What is the target? It is a DUF4926 domain-containing protein from the bacterium Eikenella corrodens; DUF marks a domain of unknown function, and the sequence shown may be only one domain of the protein.

Target sequence: MPYQLLAVVELIRDIPEHHLPAGARGVIVDIYGQDKYEVEFVGENGETLALLALNGQTDFKQPGKLGKAS

Where does the binder sit? The site is built from strands and the loops beside them. Much of it is greasy: the target's Leu6, Val8, Val27, Val29, Phe41, Val42, Leu49 and Leu51. Charge is scattered around this surface, with acidic Asp30, Glu38, Glu40 and Glu44, and basic Arg25 and Lys65.

The binder is a nanobody, a single antibody domain that reaches its target mainly through three loops, CDR1, CDR2 and CDR3. Its residues are counted straight along the chain, not by an antibody numbering scheme.

Starting nanobody: QVQLVESGGGLVQAGGSLRLSCAASGRTFGLSAYAWFRQAPGKEREFVAAVAGSGKTHYADSVKGRFTISRDNAKNTVFLQMNSLKPEDTAVYYCAALVVFLLPTSDGDTLYWGQGTQVTVSS

Every structure and every verdict on binding here is computed; nothing has been measured at the bench. Each mutant is compared with the running best, and a change is carried forward only when its mutant takes over that place.

## Mutant 1: Leu98→Phe

Leu98 sits early in CDR3. What happens if this branched, greasy side chain becomes a larger aromatic ring?

Prediction: the modelled interaction gets weaker, and Leu98 stays. In the starting design, Leu98 rests against the target's Leu6, Val8 and Val27, a greasy side chain among greasy neighbors. With Phe98 the model settles on no reliable placement, so there are no new contacts to read. Phe is just as water-shy, so its extra size is the likelier problem, though that is an inference.

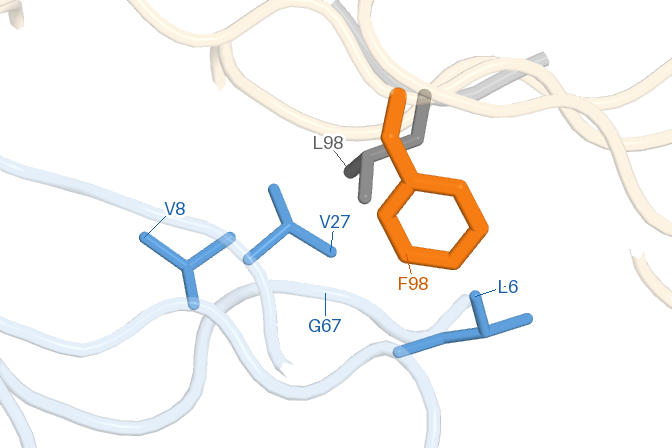
Leu98→Phe in close-up, with the old side chain gray, the new one orange and the target's Leu6, Val8, Val27 and Gly67 blue. Dashes in these pictures mark polar contacts in a single prediction; the text counts only contacts that most of the models share.

## Mutant 2: His58→Tyr

His58 lies at the far end of CDR2. Can Tyr, also aromatic and able to hydrogen-bond but larger, take its place?

Prediction: the change is computed to be unfavorable, so His58 remains. His58 touches the target's Leu5 and Asp30, and its side chain hydrogen-bonds to the backbone of Val29. The Tyr58 complex is not modelled with enough confidence to show what replaces these contacts. The bulkier ring may fit less well, but the contacts cannot confirm it.

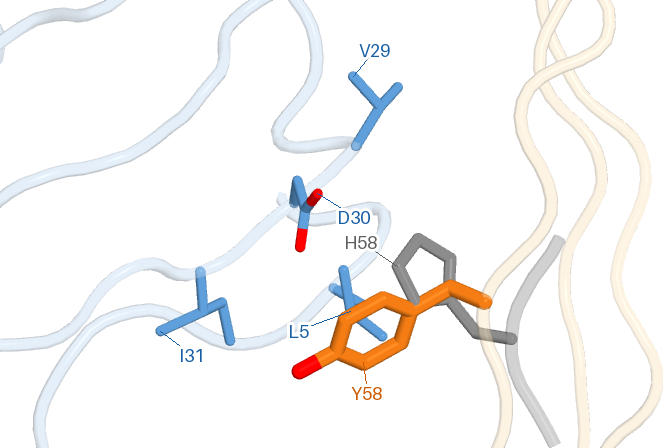
His58→Tyr in close-up, with the target's Leu5, Val29, Asp30 and Ile31.

## Mutant 3: Leu98→Val and Leu102→Phe

Both residues belong to CDR3. What if one side chain is trimmed while the other grows into an aromatic ring?

Prediction: the modelled interaction is essentially unchanged, and neither change is carried forward. Val98 still meets the target's Leu6 and Val27 but drops Val8. Leu102 had packed against Ala24, Phe41 and Leu49 and shared a backbone-to-backbone hydrogen bond with Arg25; Phe102 holds no lasting contact. The whole binder shifts. Ala35 now reaches Leu6, and Ser54 packs on Thr48 and hydrogen-bonds to it through its backbone, while Lys56 loses its contact and salt bridge with Asp30. Gains and losses may roughly cancel, and the pair cannot tell us what either change does alone.

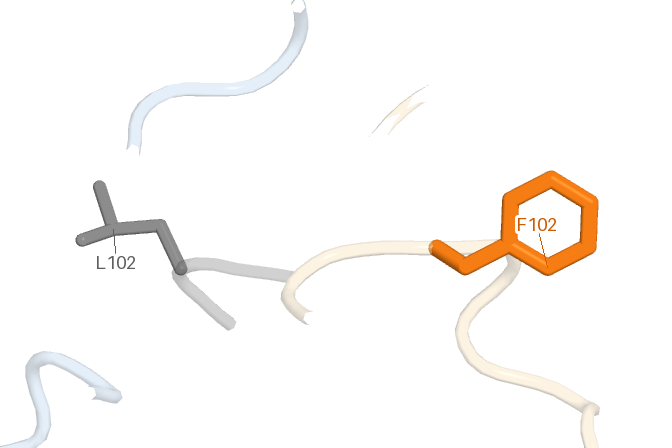
Leu102→Phe in close-up, with the old binder laid onto the new pose; no target residue is close enough to be drawn.

## Mutant 4: Phe29→Tyr

Phe29 is in CDR1. What does one added hydroxyl group do to this aromatic side chain?

Prediction: binding is expected to stay about the same, so Phe29 is kept. Phe29 packs on the target's Glu44, and Tyr29 only grazes it. One plausible reading is that a ring beside a charged, water-loving residue earns little, so loosening that contact costs little.

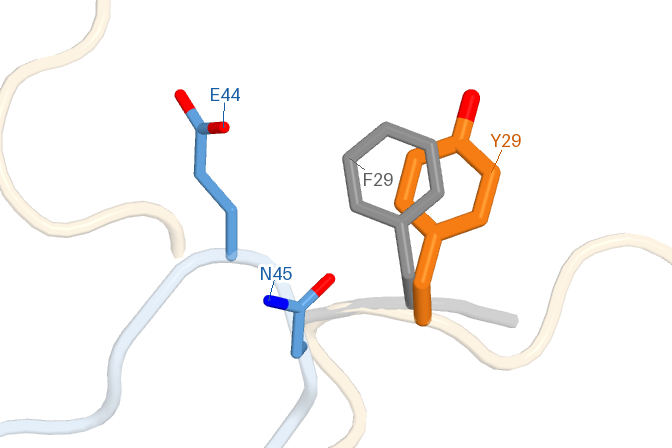
Phe29→Tyr in close-up, with the target's Glu44 and Asn45.

## Mutant 5: Phe29→Ser

At the same CDR1 position, what if the ring goes altogether, leaving a small polar side chain?

Prediction: the change is predicted to strengthen binding, and Ser29 joins the running best. Ser29 itself makes no steady contact with the target, so the old packing on Glu44 is gone. The new contacts appear in CDR3, where Leu102 now reaches the target's Leu20, and Leu103 packs on Pro21 and Ala24. Losing a greasy ring next to a charged residue may cost little, but the contacts do not show how a change in CDR1 brings about gains in CDR3.

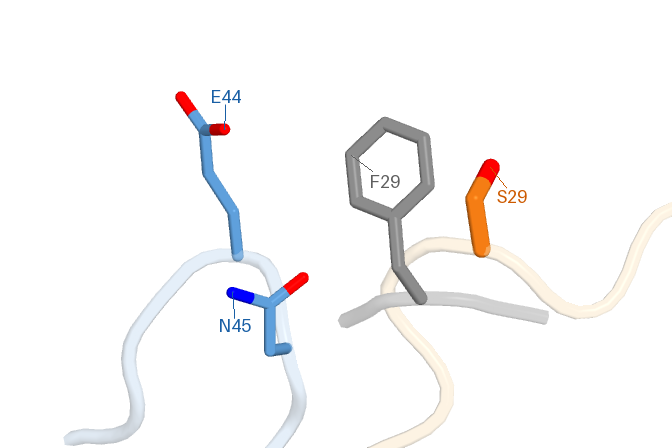
Phe29→Ser in close-up, with the target's Glu44 and Asn45.

## Mutant 6: Gly30→Leu and Pro104→Ala

Gly30, in CDR1, has no side chain; Pro104, in CDR3, has a stiff one. What if the first gains a greasy branch and the second shrinks to a methyl group?

Prediction: the modelled interaction gets much weaker, and both changes are dropped. Gly30 only brushes the target's Glu44, while Pro104 packs on Arg25 and Leu66. With both replaced, no dependable pose emerges. Bulk at 30 and lost surface at 104 are both possible causes, and this mutant cannot separate them.

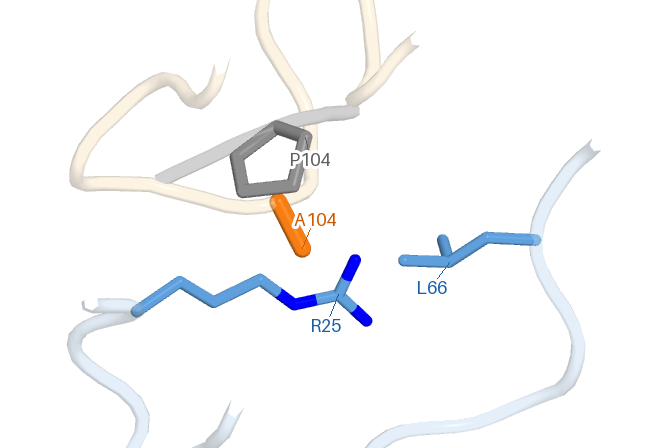
Pro104→Ala in close-up, with the target's Arg25 and Leu66.

## Mutant 7: Gly30→Lys and Leu111→Arg

Gly30 is tested again, now with a long, positively charged side chain, while Leu111, late in CDR3, also becomes positive. How does the complex take two added charges?

Prediction: the pair is computed to be strongly unfavorable, and the running best stands. Gly30 makes only a light contact with the target's Glu44, and Leu111 has no steady contact at all. The mutant's own placement is too uncertain to read. Lys30 might have been expected to suit acidic Glu44, but any such attraction does not rescue the pair, and the contacts do not say which change does the harm.

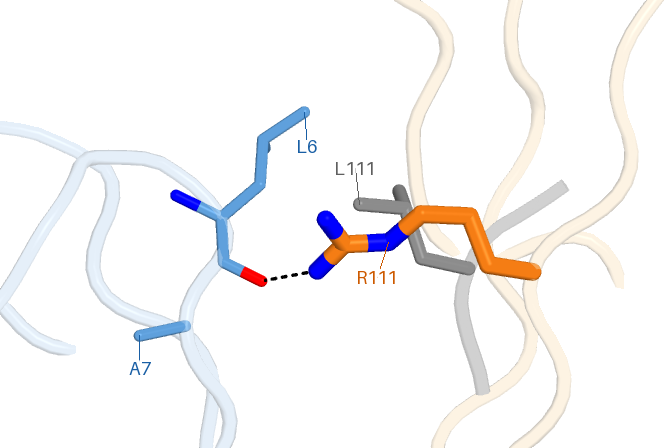
Leu111→Arg in close-up, with the target's Leu6 and Ala7.

## Mutant 8: Ser54→Asp and Val100→Ile

Ser54 is in CDR2 and Val100 in CDR3. What if one gains a negative charge and the other a single extra carbon?

Prediction: the two together are predicted to weaken binding severely, so neither is kept. Ser54 packs on the target's Thr48 and hydrogen-bonds to it through its backbone; Val100 packs on Val8, Arg25 and Val27. The model offers no trustworthy view of the replacements. A negative Asp54 may be repelled by nearby acidic Glu40, but the pair leaves the blame undivided.

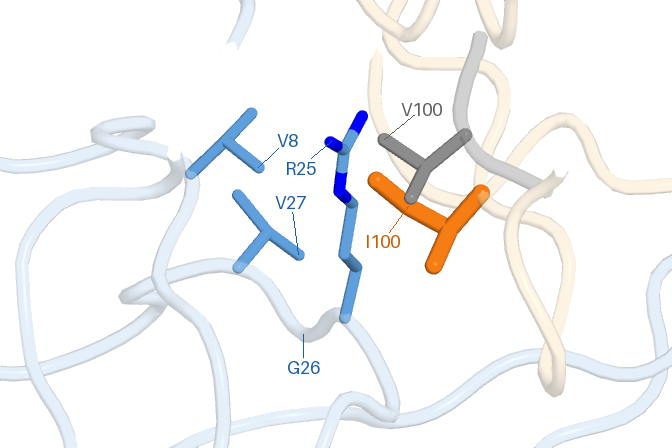
Val100→Ile in close-up, with the target's Val8, Arg25, Gly26 and Val27.

## Mutant 9: His58→Tyr

The CDR2 change from mutant 2 returns, this time alongside Ser29. Does the new background alter the answer?

Prediction: the modelled interaction again gets weaker, and His58 stays. In this running best, His58 only skims the target's Val29 and Asp30, so there is less to lose than before. Tyr58 once more yields no confident placement. With so little contact at stake, lost contacts do not explain the result; the larger ring may simply be hard to accommodate.

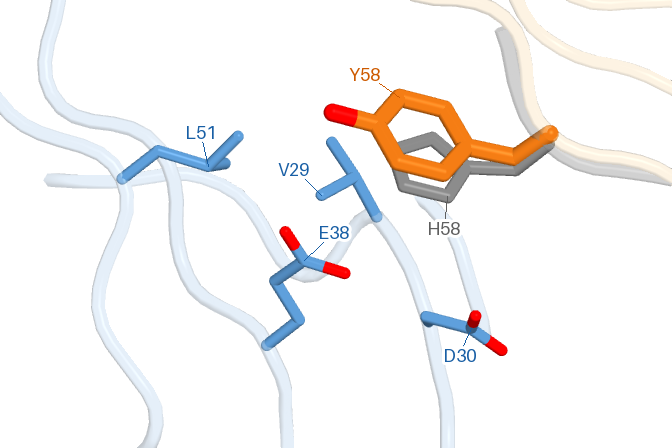
His58→Tyr in close-up, laid onto the earlier design's pose, with the target's Val29, Asp30, Glu38 and Leu51.

## Mutant 10: Leu102→Lys

Leu102 sits in the middle of CDR3. What if its greasy side chain is exchanged for a long one ending in a positive charge?

Prediction: the change is computed to be unfavorable, and Leu102 is retained. Leu102 packs on the target's Leu20, Ala24, Phe41 and Leu49, and its backbone hydrogen-bonds with that of Arg25. Lys102 keeps no steady contact. Its neighbors suffer too: Leu103 leaves Pro21, and Pro104 leaves Arg25 and Leu66. The likely reason is that a charged group is poorly suited to a greasy pocket.

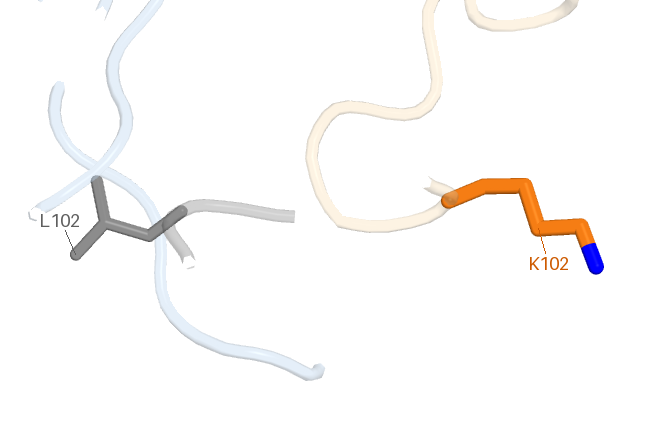
Leu102→Lys in close-up, with the old binder laid onto the new pose; no target residue is close enough to be drawn.

## Mutant 11: Gly53→Ala and Ser54→Asn

These neighbors sit in CDR2. What if one gains a methyl group and the other a longer, uncharged polar side chain?

Prediction: the pair is predicted to strengthen binding, and both changes enter the running best. Gly53 had merely brushed the target's Glu40 and Thr48; Ala53 packs on Val42 and hydrogen-bonds to Glu40 through its backbone. Ser54 had been engaged with Thr48, whereas Asn54 packs on Glu40 and makes a backbone hydrogen bond to it. Asn adds polar reach without adding negative charge, which may suit acidic Glu40. The two changes arrive together, so the credit is shared.

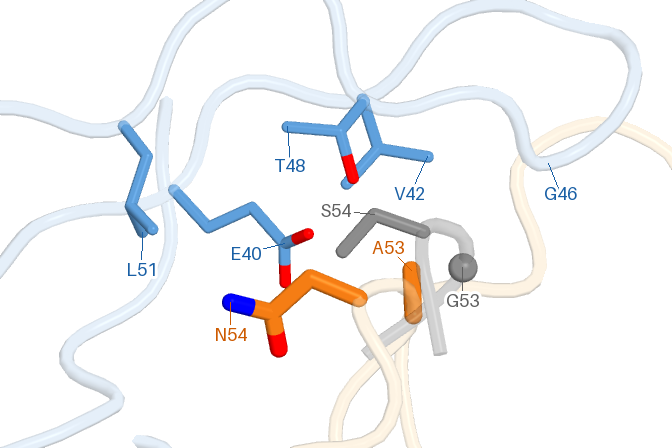
Gly53→Ala and Ser54→Asn in close-up, with the target's Glu40, Val42, Gly46, Thr48 and Leu51.

## Mutant 12: Val100→Ile

Val100 in CDR3 is now tested by itself. Does one more carbon help a greasy side chain here?

Prediction: the modelled interaction gets weaker, so Val100 remains. Val100 packs on the target's Val8, Arg25 and Val27. Ile100 keeps the first two, loses Val27 and touches Gly26 instead. Both side chains are greasy, so the small increase in size is the likelier cause: the space may already be well filled.

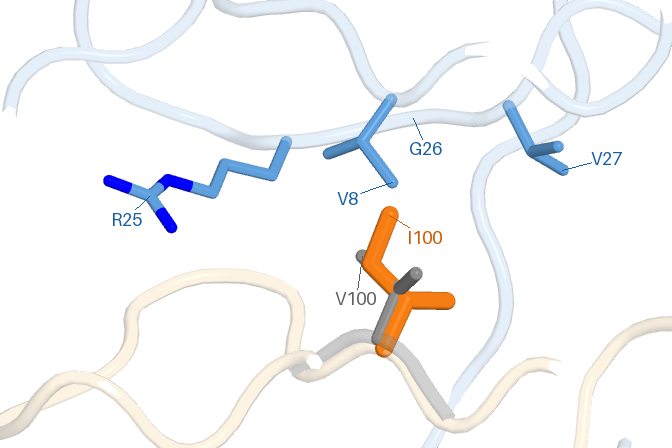
Val100→Ile in close-up, with the target's Val8, Arg25, Gly26 and Val27.

## Mutant 13: Leu98→Met

Back to the start of CDR3. Met is about as greasy as Leu, but unbranched and more flexible. Is it an adequate stand-in?

Prediction: the change is predicted to weaken binding by a large margin, and Leu98 stays. Leu98 still packs on the target's Leu6, Val8 and Val27, while the Met98 model is too uncertain to interpret. Since Met is also greasy, water-avoidance alone does not seem to be enough here; side-chain shape may matter, but the contacts cannot prove it.

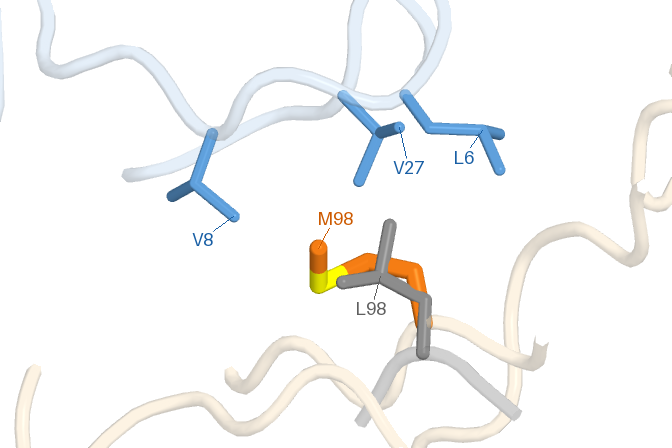
Leu98→Met in close-up, with the target's Leu6, Val8 and Val27.

## Mutant 14: Leu103→Glu

Leu103 is in the middle of CDR3. What follows when it becomes negatively charged?

Prediction: the change is computed to be strongly unfavorable, and it is not carried forward. Leu103 packs on the target's Pro21 and Ala24; Glu103 holds onto neither. The disturbance spreads, as Leu102 loses Leu20, Pro104 loses Leu66, and the side chain of Asp107 loses its hydrogen bond to the backbone of Leu66. A charge is probably a poor match for these nonpolar neighbors.

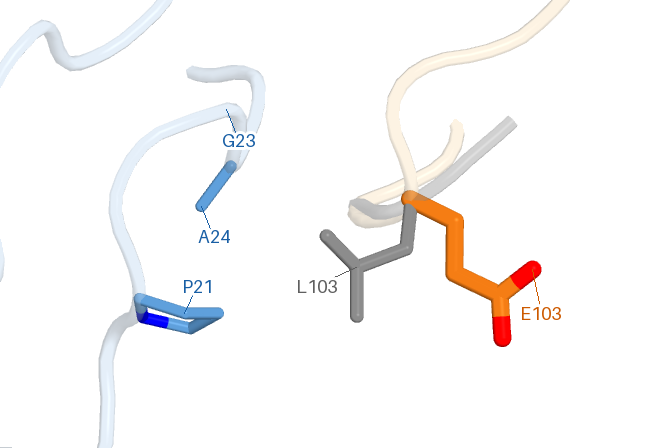
Leu103→Glu in close-up, with the target's Pro21, Gly23 and Ala24.

## Mutant 15: Ala50→Trp and Phe101→Asn

Ala50 opens CDR2, and Phe101 is in CDR3. What if the small residue becomes the largest aromatic one, while the aromatic one becomes polar?

Prediction: the modelled interaction gets stronger, and both changes join the running best. Ala50 had only grazed the target's Leu6; Trp50 packs on Leu5, Leu6 and Val29. Position 101 touches Arg25 lightly both before and after. Asn54 gains another hydrogen bond to Glu40, and Lys56 now packs on Val29. In exchange, Ala52 loses Val29, Ala53 loses its backbone hydrogen bond to Glu40, and His58 loses its hydrogen bond to the backbone of Val29. A broad, greasy ring plausibly suits the surface beside position 50, but no mutant tests Trp50 alone.

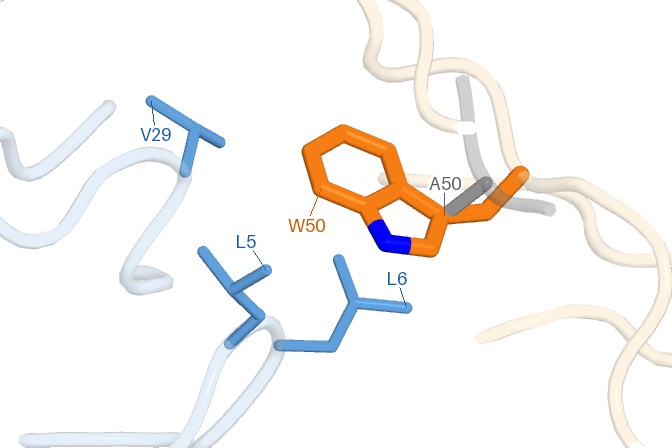
Ala50→Trp in close-up, with the target's Leu5, Leu6 and Val29.

## Mutant 16: Leu98→Thr

What if Leu98 gives way to a smaller side chain carrying a hydroxyl group?

Prediction: binding is predicted to weaken greatly, and Leu98 holds its place. It packs on the target's Leu6, Val8 and Val27 as before, and the model finds no convincing arrangement for Thr98. Thr offers less greasy surface and brings a polar group to a nonpolar patch, a likely though unproven reason.

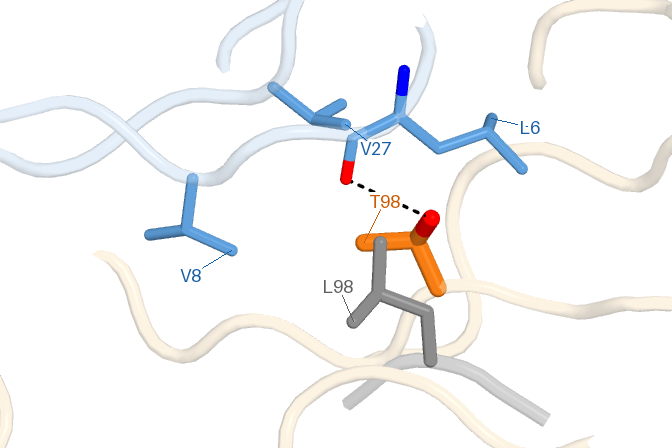
Leu98→Thr in close-up, with the target's Leu6, Val8 and Val27.

## Mutant 17: Leu103→Lys and Asp107→Asn

Both positions are in CDR3. What if the first becomes positive while the second loses its negative charge?

Prediction: the combination is computed to be strongly unfavorable, and both changes are discarded. Leu103 packs on the target's Pro21 and Ala24, and Lys103 has no steady contact. Asp107 packs on Lys65, Leu66 and Lys68, and its side chain hydrogen-bonds to the backbone of Leu66; Asn107 scarcely meets Leu66. Pro104 also loses Leu66. A charge among nonpolar residues and a lost attraction to the target's lysines could both contribute, in unknown shares.

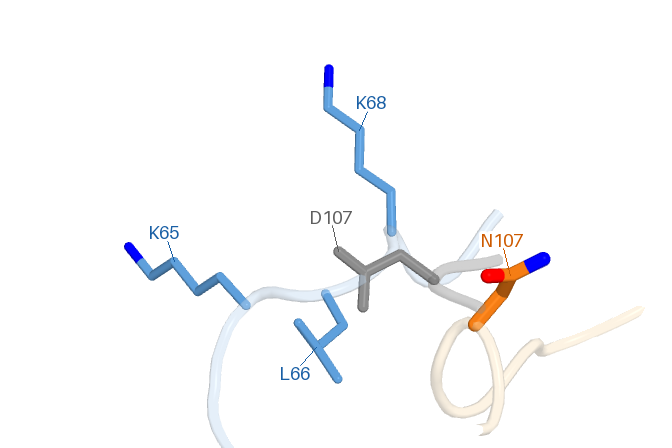
Asp107→Asn in close-up, with the target's Lys65, Leu66 and Lys68.

## Mutant 18: Asn101→Pro

Position 101 in CDR3, now Asn, is changed again. What does a rigid, ring-shaped residue do there?

Prediction: the change is predicted to strengthen binding, and Pro101 enters the running best. Its own contact explains little, because Asn101 and Pro101 both touch the target's Arg25 only lightly. Elsewhere, Ser32 now packs on Val27, and the side chain of Asn73, in the framework, hydrogen-bonds to the backbone of Gly46. Ser29 loses a hydrogen bond to the backbone of Glu44, and His58 loses Leu5. Pro's stiffness may steady the loop, but the contacts do not establish that.

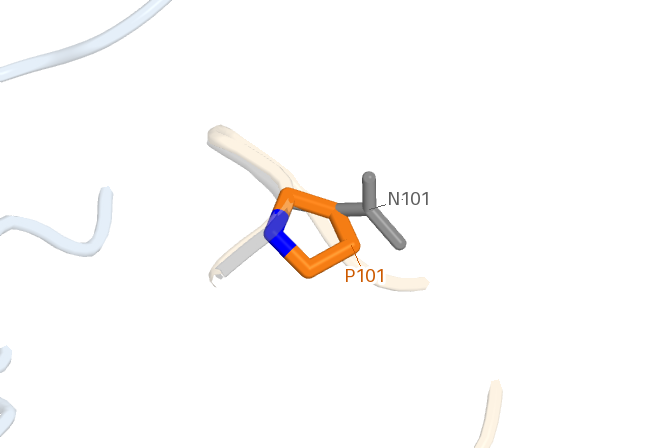
Asn101→Pro in close-up; no target residue is close enough to be drawn.

## Mutant 19: Gly30→Met

Gly30 in CDR1 is at last changed alone. Can it carry a long, greasy side chain?

Prediction: the modelled interaction gets far weaker, and Gly30 is kept. Gly30 shares a backbone-to-backbone hydrogen bond with the target's Gly43. Met30 loses it and packs on Glu44 instead. His58 gains Leu5, but Ser32 loses Val27, Ala53 loses Val42 and Asn54 loses Leu51. A bulky side chain probably disturbs the close approach of the backbone here.

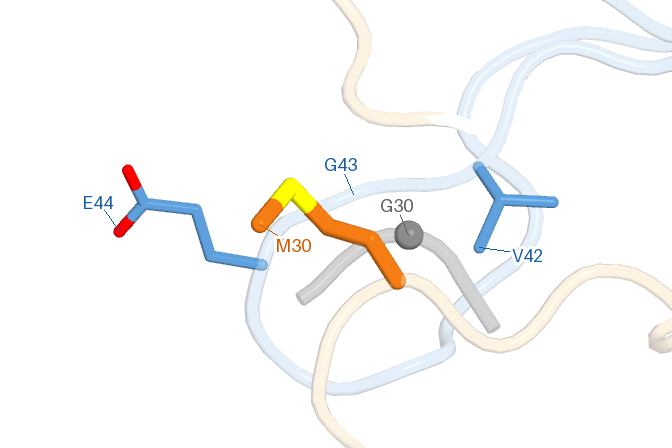
Gly30→Met in close-up, with the target's Val42, Gly43 and Glu44.

## What does this target want from a binder?

The overall best is the Asn101→Pro mutant. It carries Ser29, Trp50, Ala53, Asn54 and Pro101, and its modelled interaction is far stronger than that of the starting design.

Final nanobody: QVQLVESGGGLVQAGGSLRLSCAASGRTSGLSAYAWFRQAPGKEREFVAWVAANGKTHYADSVKGRFTISRDNAKNTVFLQMNSLKPEDTAVYYCAALVVPLLPTSDGDTLYWGQGTQVTVSS

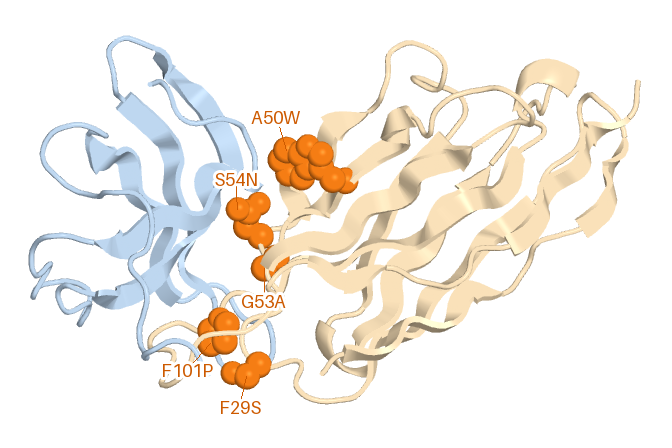
The whole final complex, with the target pale blue, the binder pale orange and the side chains that differ from the start shown as orange spheres.

The predictions favor a greasy CDR3 core. Leu98 suits the target's Leu6 and Val27: Phe, Met and Thr all do worse, while Val is tolerated only in a pair that shifts the pose. Val100 is preferred to the slightly larger Ile. Leu102 and Leu103 fit the nonpolar surface around Leu20, Pro21, Ala24, Phe41 and Leu49, where charge is best avoided: Lys102 and Glu103 each fail alone, and Lys103 fails in a pair.

In CDR2, the predictions favor a broad aromatic ring at 50, against Leu5, Leu6 and Val29, and a small Ala at 53 beside an uncharged, polar Asn at 54, near Val42 and Glu40. Each of these came with a partner change, so their separate worth is unknown. Lys56 forms a salt bridge with Asp30, a sensible match of charges that no mutant tests directly. His58 is preferred to Tyr on both backgrounds, for reasons the contacts leave open.

In CDR1, Gly30 is best left without a side chain: Met fails alone, and Leu and Lys fail in pairs. Small, polar Ser at 29 is favored over Phe or Tyr. At the other edge, keeping Pro104 against Arg25 and Leu66, and acidic Asp107 near Lys65, looks prudent, though both were changed only alongside other residues. Pro101 is favored too, but its benefit is not explained by direct contact.